# Tuning a nanobody against an archaeal protein phosphatase

Target, an archaeal protein phosphatase: MDEVAEGLFVGTVDDAGATERLYERGITTIVSVIRGAPAGGYPADVTVVTVPMLDGPQNDLERFEQAVSHVLSVLQTDESLLVHCSAGASRSPAVAATALALADDIGLEAAVDQLVTRRSAVDPHEALIRQAARVYTM

Starting nanobody: QVQLVESGGGLVQAGDSLRLSCAASGRLFSRSKMGWFRQAPGKERERVASITRYTGSTDYADSVKGRFTISRDNAKRTLYLQMNTLKPEDTAVYYCAAKRYGEPYYWGQGTQVTVSS

The two are predicted to dock like this:
């Protein structure tokens, strides 16, 4: 998992089950954008919010918006959080970039560039970038 | 109400340096994009510099680039503006400002900076 901005982490479903690494990074909240869970489950001490999303054009815009809203809510608390999907490459980066752009009042392209710089695996589906742009302008 | 308190203003000569400080409440500082604005007599308030909360990105007005540096100290909950090579044109009331998503701007009371030729 990678810290893409202060207190904001992006990673895989396996990262979400890595109890020792989550504790070392001070992560107290996980936002999952998939239906599945890590092998062995989530750590007991971590708050988990789940908003399942599809990696493509069939994804419901309302689900995208809900995921972004949860990430923003946690950013306003001083807590550190992990946003994860399966591979940490498309759904969770798209959500994290949108929340970061709104929270820091920066352009969405700048937020995506920040994520790519911090996490080389970041490669969001174009349809999710379009949803990000719609949520960013609301 | 919101608590942003500026200090460090004063009367200086052209070419001098000053460092402005802004003490912010913990909630406001820890959750906000922060900035410095200034207003000269008879002019509109203009943005001087800003620093983002989570990315740490800085932005500057063209008139101050290379001379002014914005920084923040999270442990002290303090925002700074280092102003080098001051010019008479920098004479203004300097305001600390904070912006959080979904909320209006919060403003300090201002501190006077006067640069004599």
């Amino acid at each position: 998992m990678d810290e893409v901005a202060e207190g904001l982490f992006v990673g895989t479903v396996d990262d979400a089950g890595a109890t020792e690494r989550l504790y070392e990074r001070g992560i107290t909240t996980i936002v999952s954008v998939i239906r599945g869970a890590p092998a062995g489950g989530y750590p007991a001490d971590v708050t988990v919010v789940t908003v399942p999303m599809l990696d493509g054009p069939q994804n419901d815009l309302e689900r995208f918006e809900q995921a972004v809203s949860h990430v923003l809510s946690v950013l306003q608390t001083d807590e550190s959080l992990l946003v994860h999907c399966s591979a940490g490459a498309s759904r969770s980066p798209a959500v994290a970039a949108t929340a970061l752009a709104l929270a820091d009042d920066i352009g969405l392209e700048a937020a995506v560039d920040q994520l790519v710089t911090r996490r080389s695996a970041v490669d969001p589906h174009e349809a999710l970038i379009r949803q990000a742009a719609r949520v960013y302008t609301m | 109400q919101v608590q942003l308190v500026e200090s460090g203003g004063g009367l200086v000569q052209a070419g001098d340096s000053l460092r402005l400080s802004c003490a912010a409440s913990g909630r406001l500082f820890s959750r906000s994009k922060m900035g410095w604005f200034r207003q000269a007599p008879g002019k509109e308030r203009e943005r001087v510099a800003s620093i983002t909360r989570y990315t740490g990105s800085t932005d500057y007005a063209d008139s101050v680039k290379g001379r002014f540096t914005i920084s923040r100290d999270n442990a002290k909950r303090t925002l700074y503006l280092q102003m080098n090579t001051l010019k008479p044109e920098d004479t203004a009331v300097y305001y600390c400002a904070a912006k959080r998503y979904g909320e209006p701007y919060y403003w300090g009371q201002g501190t006077q900076v006067t640069v004599s030729s």

The target site spans helical residues L72, L75, Q76, T77, L100, L102, A103, D104 and Q114, strand residue A5, and loop residues E6, D78, D105 and I106. All three of the nanobody's binding loops (CDRs) reach it. Numbering is sequential along each chain, and every mutation is in the binder. The structures are predictions, and the binding outcomes are computed from them rather than measured.

## Design 1: K33→I and Y54→F

In CDR1, K33 forms a salt bridge with target D105. In CDR2, Y54 lies against target L75, L100, A103 and D104 and hydrogen-bonds to the L75 backbone.

In the predictions, the pair appears to boost binding and becomes the running best. I33 packs against target D104 and D105, F54 keeps the ring contacts, and binder T52 gains a hydrogen bond to D104. Close packing may outweigh the lost polar contacts, though neither mutation can take sole credit.

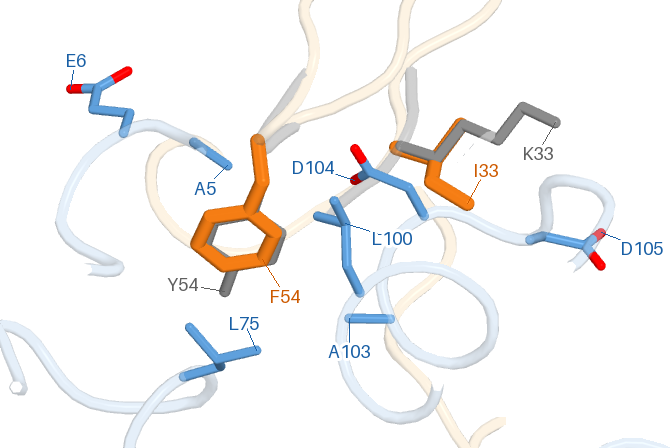
Y54→F and K33→I near target L75, L100, D104 and D105, with old side chains gray, new ones orange and target residues blue. Only one of the repeated predictions is pictured each time, with dashes for its possible hydrogen bonds; the description keeps to bonds found in a majority of the models.

## Design 2: R31→N and F54→L

R31 in CDR1 now lies along target Q76, T77 and D78, forming a salt bridge with the last. F54 covers the nonpolar patch around target L75.

This pair is worth a look because it doesn't move predicted binding, and the running best stands. N31 touches only T77, while L54 keeps most of the ring's contacts and its backbone bonds to target E6 and D104. The salt bridge seems dispensable.

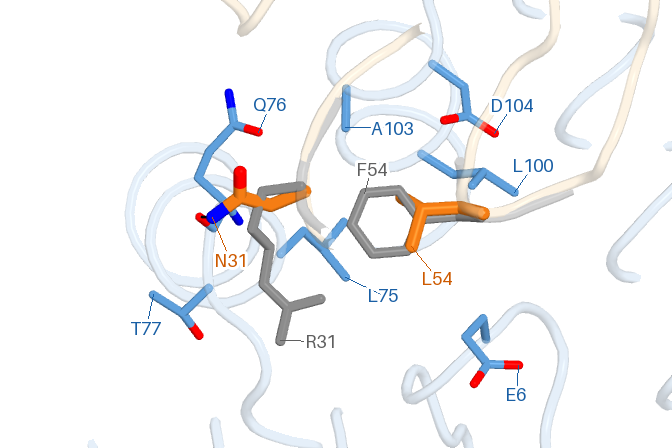
F54→L and R31→N near target E6, L75, T77 and D104.

## Design 3: T52→S and F54→Y

T52 in CDR2 packs against and hydrogen-bonds to target D104, while F54 pairs its backbone with that of target E6.

With these mutations, the complex is predicted to form less readily. S52 keeps both D104 contacts. Y54 regains its bond to the target L75 backbone but loses the E6 pairing. Either serine's missing methyl or a hydroxyl in a largely nonpolar patch could be responsible.

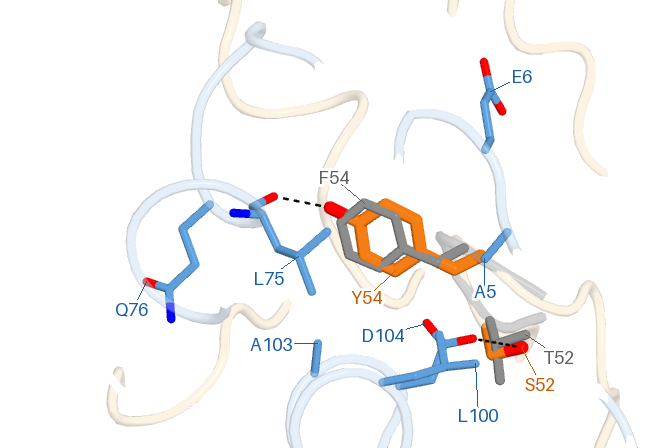
F54→Y and T52→S near target E6, L75 and D104.

## Design 4: S30→K and T52→R

S30 in CDR1 only grazes target D78, and T52 bonds to target D104.

With both mutations, predicted association seems to hold, so neither is kept. K30 still only grazes D78. R52 bonds to the target backbone at D104 and D105 and reaches I106. Neither forms a salt bridge, which may be why added positive charge brings no gain on this acidic surface.

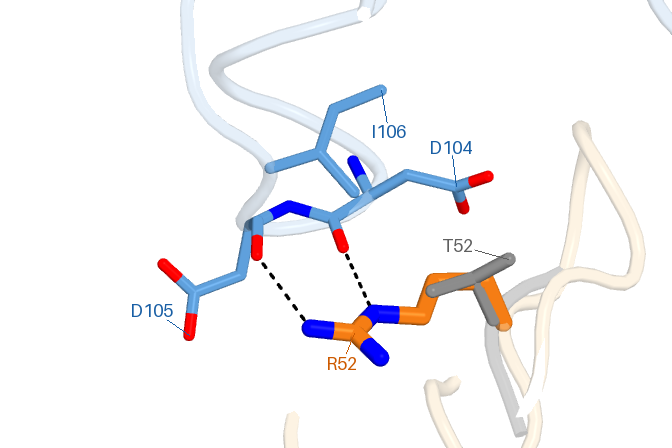
T52→R beside target D104, D105 and I106.

## Design 5: S30→D and S57→L

S30 sits at the edge of target D78, and S57 in CDR2 has no consistent partner.

Owing to these mutations, the modelled complex strengthens, and both are carried forward. L57 packs against target I106, whereas D30 puts a like charge near D78. The new hydrophobic contact is the likelier benefit, but the two are not tested separately.

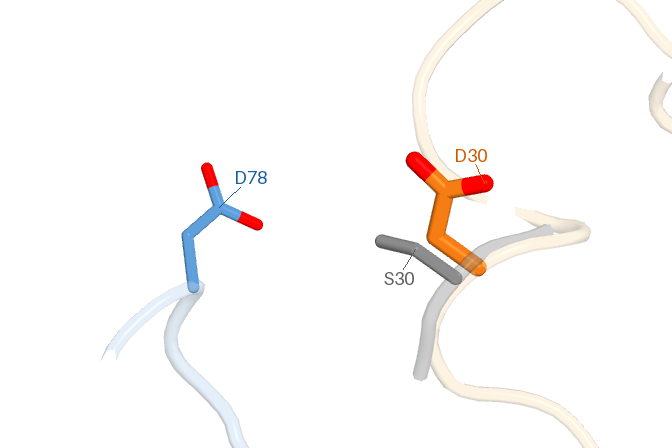
S30→D beside target D78.

## Design 6: F54→W

F54 rests on target L75, L100, A103 and D104.

Compared with the running best, the variant is predicted to bind about the same, so phenylalanine stays. W54 keeps those contacts and adds packing on target E6, but binder T52 loses its bond to D104. The patch apparently accepts a larger ring without rewarding it.

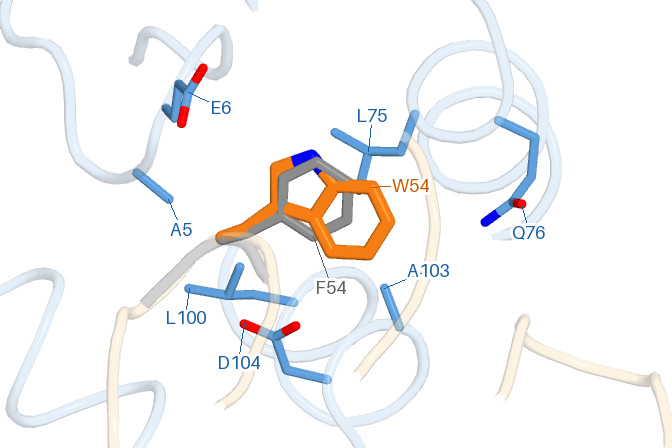
F54→W among target E6, L75, L100, A103 and D104.

## Design 7: I33→M and Y101→F

I33 packs against target D104 and D105, and Y101 in CDR3 against target L72 and L102.

In the predictions, the pair appears to compromise binding. F101 keeps both leucine contacts, but M33 merely brushes D104. Lost packing at position 33 is a plausible cause, although the tyrosine hydroxyl may also matter.

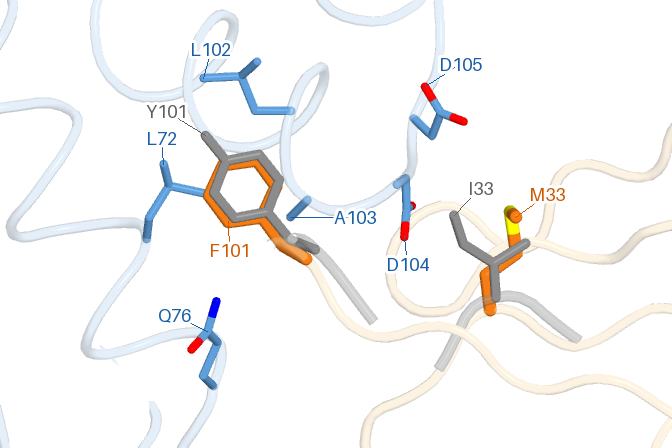
Y101→F and I33→M near target L72, L102, D104 and D105.

## Design 8: T55→Y and L57→E

T55 in CDR2 touches target L100 and Q114 and bonds to D104 through both backbone and side chain. L57 covers target I106.

The pair deserves a look because it severely impairs predicted binding. No reliable pose emerges, so the new contacts are unknown. Tyrosine may crowd the space threonine fills, and glutamate would bring a negative charge to a nonpolar contact near two target aspartates.

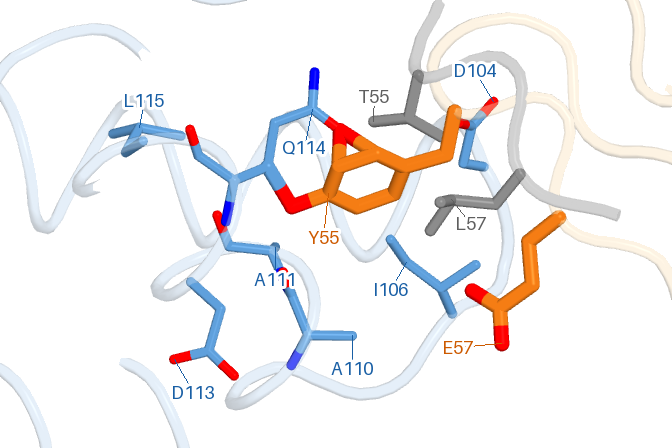
T55→Y and L57→E near target D104, I106 and Q114.

## Design 9: R31→L and R53→Y

R31 forms a salt bridge with target D78. R53 in CDR2 forms one with target E6, and its backbone bonds to D104.

After these mutations, the complex is predicted to form far less readily. The binder shifts: L31 has no lasting contact, Y53 only skims E6 and D104, and binder I33 leaves D104 and D105. The damage seems to extend well beyond the mutated side chains.

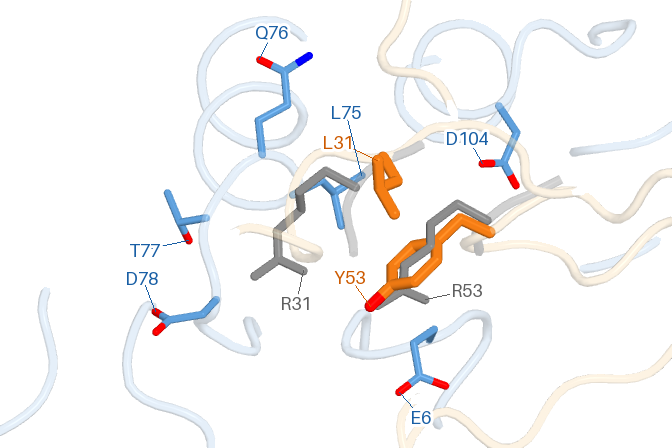
R31→L and R53→Y near target E6, Q76, D78 and D104.

## Design 10: R31→N and R53→N

The same arginines, partners of target D78 and E6, now become asparagines.

With this pair, predicted association seems to hold, and the running best is unchanged. Both salt bridges vanish, but N53 keeps the backbone bond to target D104, and binder Y101 gains one to Q76. Design 9 therefore probably suffers from what leucine or tyrosine introduces, more than from lost charge.

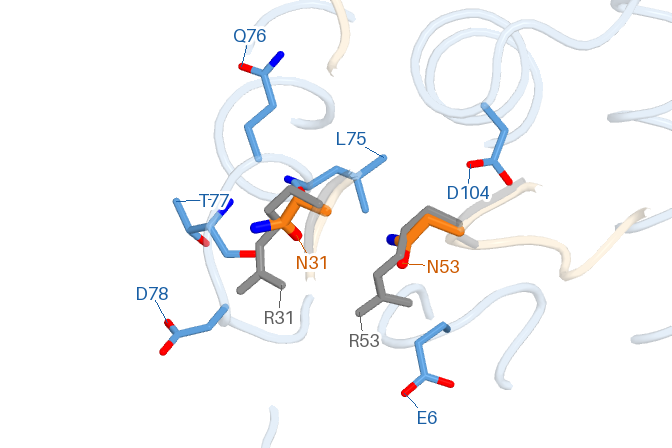
R31→N and R53→N near target E6, Q76, D78 and D104.

## Design 11: R31→T

R31 stretches across target Q76, T77 and D78, bonding to the T77 backbone and pairing with the D78 charge.

Owing to this single mutation, the modelled complex strengthens, giving a new running best. T31 packs against Q76 and D78, and binder R53 now forms salt bridges with both E6 and D78. The compact threonine may leave room for R53 while keeping packing that asparagine largely loses.

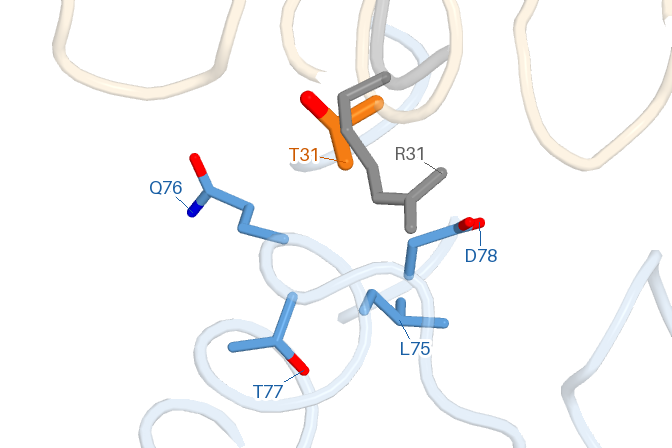
R31→T beside target Q76, T77 and D78.

## Design 12: T55→M

T55 sits against target L100 and Q114, with its hydroxyl bonded to D104.

Against the running best, the variant is predicted to bind more weakly. M55 keeps the packing and backbone bond and even reaches target I106, but the hydroxyl bond is gone, as is binder R53's bridge to D78. Extra nonpolar contact apparently cannot replace these interactions.

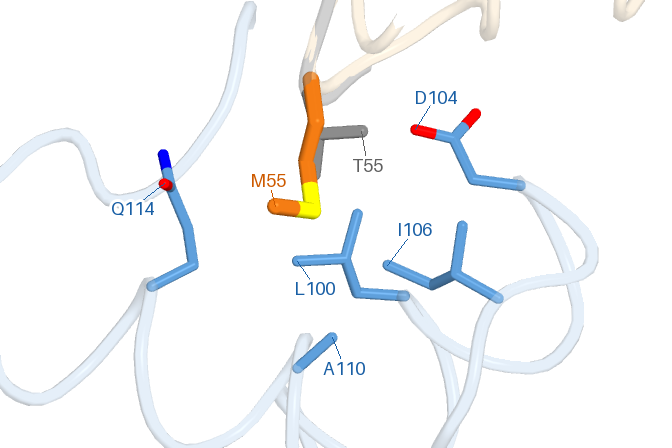
T55→M among target L100, D104, I106 and Q114.

## Design 13: F54→M and Y101→L

F54 lies on target L75, A103 and D104, and Y101 spans target L72 and L102.

In the predictions, replacing both rings appears to compromise binding badly. M54 reaches target A5 and L8 but leaves A103, L101 loses L102, and both salt bridges of binder R53 disappear. Since design 2 tolerates a nonaromatic residue at 54, suspicion falls on position 101, though methionine may contribute.

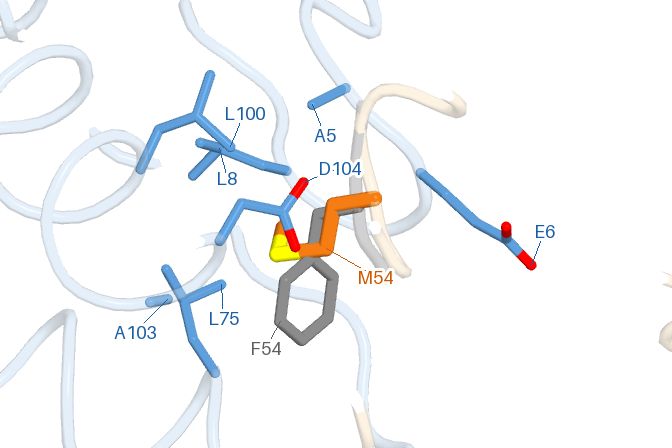
F54→M among target A5, L8, L75, L100 and D104.

## Design 14: I33→L and F54→L

I33 rests against target D104 and D105, and F54 against target L75, A103 and D104.

The pair merits a look because it impairs predicted binding. L33 scarcely reaches either aspartate, L54 loses A103, and binder R53 loses its salt bridges. L54 is tolerated in design 2, albeit in another background, so this result and design 7 suggest that isoleucine's shape matters at 33.

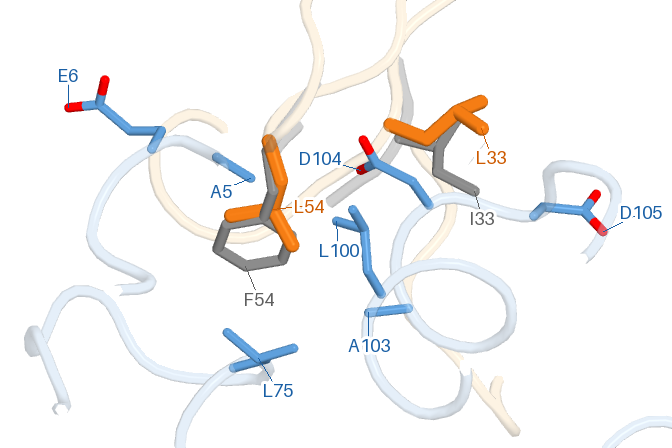
F54→L and I33→L near target L75, A103, D104 and D105.

## Design 15: D30→Q and T52→N

D30 touches target D78 despite their like charges, and T52 hydrogen-bonds to target D104.

With these mutations, the complex is predicted to form far less readily. No dependable pose is found, so contacts cannot explain the loss. Asparagine may disturb the fit at D104, but size alone is an unlikely cause, since design 4 accommodates arginine there.

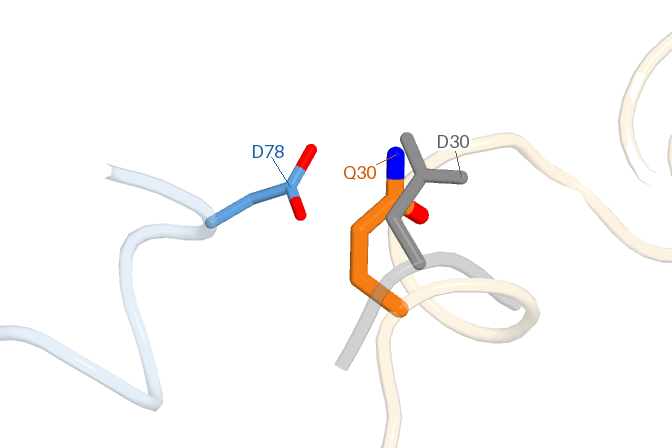
D30→Q beside target D78, with the variant laid onto the earlier design's pose.

## What this target wants from a binder

The overall best is design 11, carrying S30→D, R31→T, K33→I, Y54→F and S57→L. Its interface is confidently modelled, and it is predicted to bind far better than the starting nanobody.

Final sequence: QVQLVESGGGLVQAGDSLRLSCAASGRLFDTSIMGWFRQAPGKERERVASITRFTGLTDYADSVKGRFTISRDNAKRTLYLQMNTLKPEDTAVYYCAAKRYGEPYYWGQGTQVTVSS

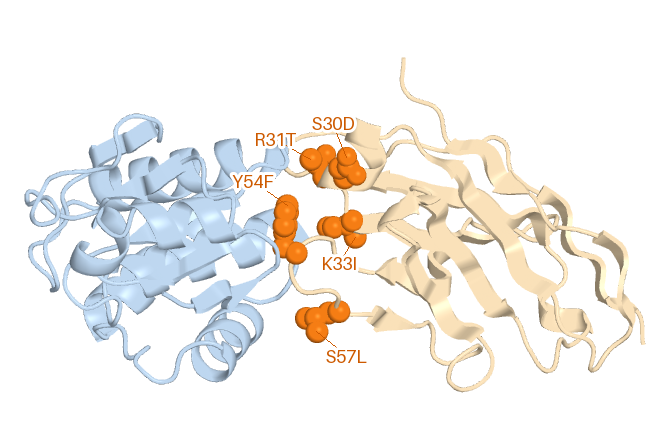
The final complex, with the target pale blue, the binder pale orange and side chains that differ from the start as orange spheres.

The predictions favor a CDR2 anchored on target D104 by the hydroxyls of T52 and T55 and the backbone of residues 53 to 55. Around that anchor, they favor a hydrophobic residue such as phenylalanine at binder position 54 for the L75 patch, leucine at 57 for I106, isoleucine at 33 against D104 and D105, and tyrosine at 101 across L72 and L102. A compact threonine suits position 31, where it appears to let R53 reach both E6 and D78. Aspartate at 30 is compatible, with no demonstrated benefit of its own.

The predictions discourage methionine at 55. With less certainty, because these mutations come in pairs, they also discourage tyrosine at 53 or 55, leucine at 31 or 101, glutamate at 57, and replacing I33. Although the site is acidic, shape and well-placed hydrogen bonds appear to count for more than added positive charge.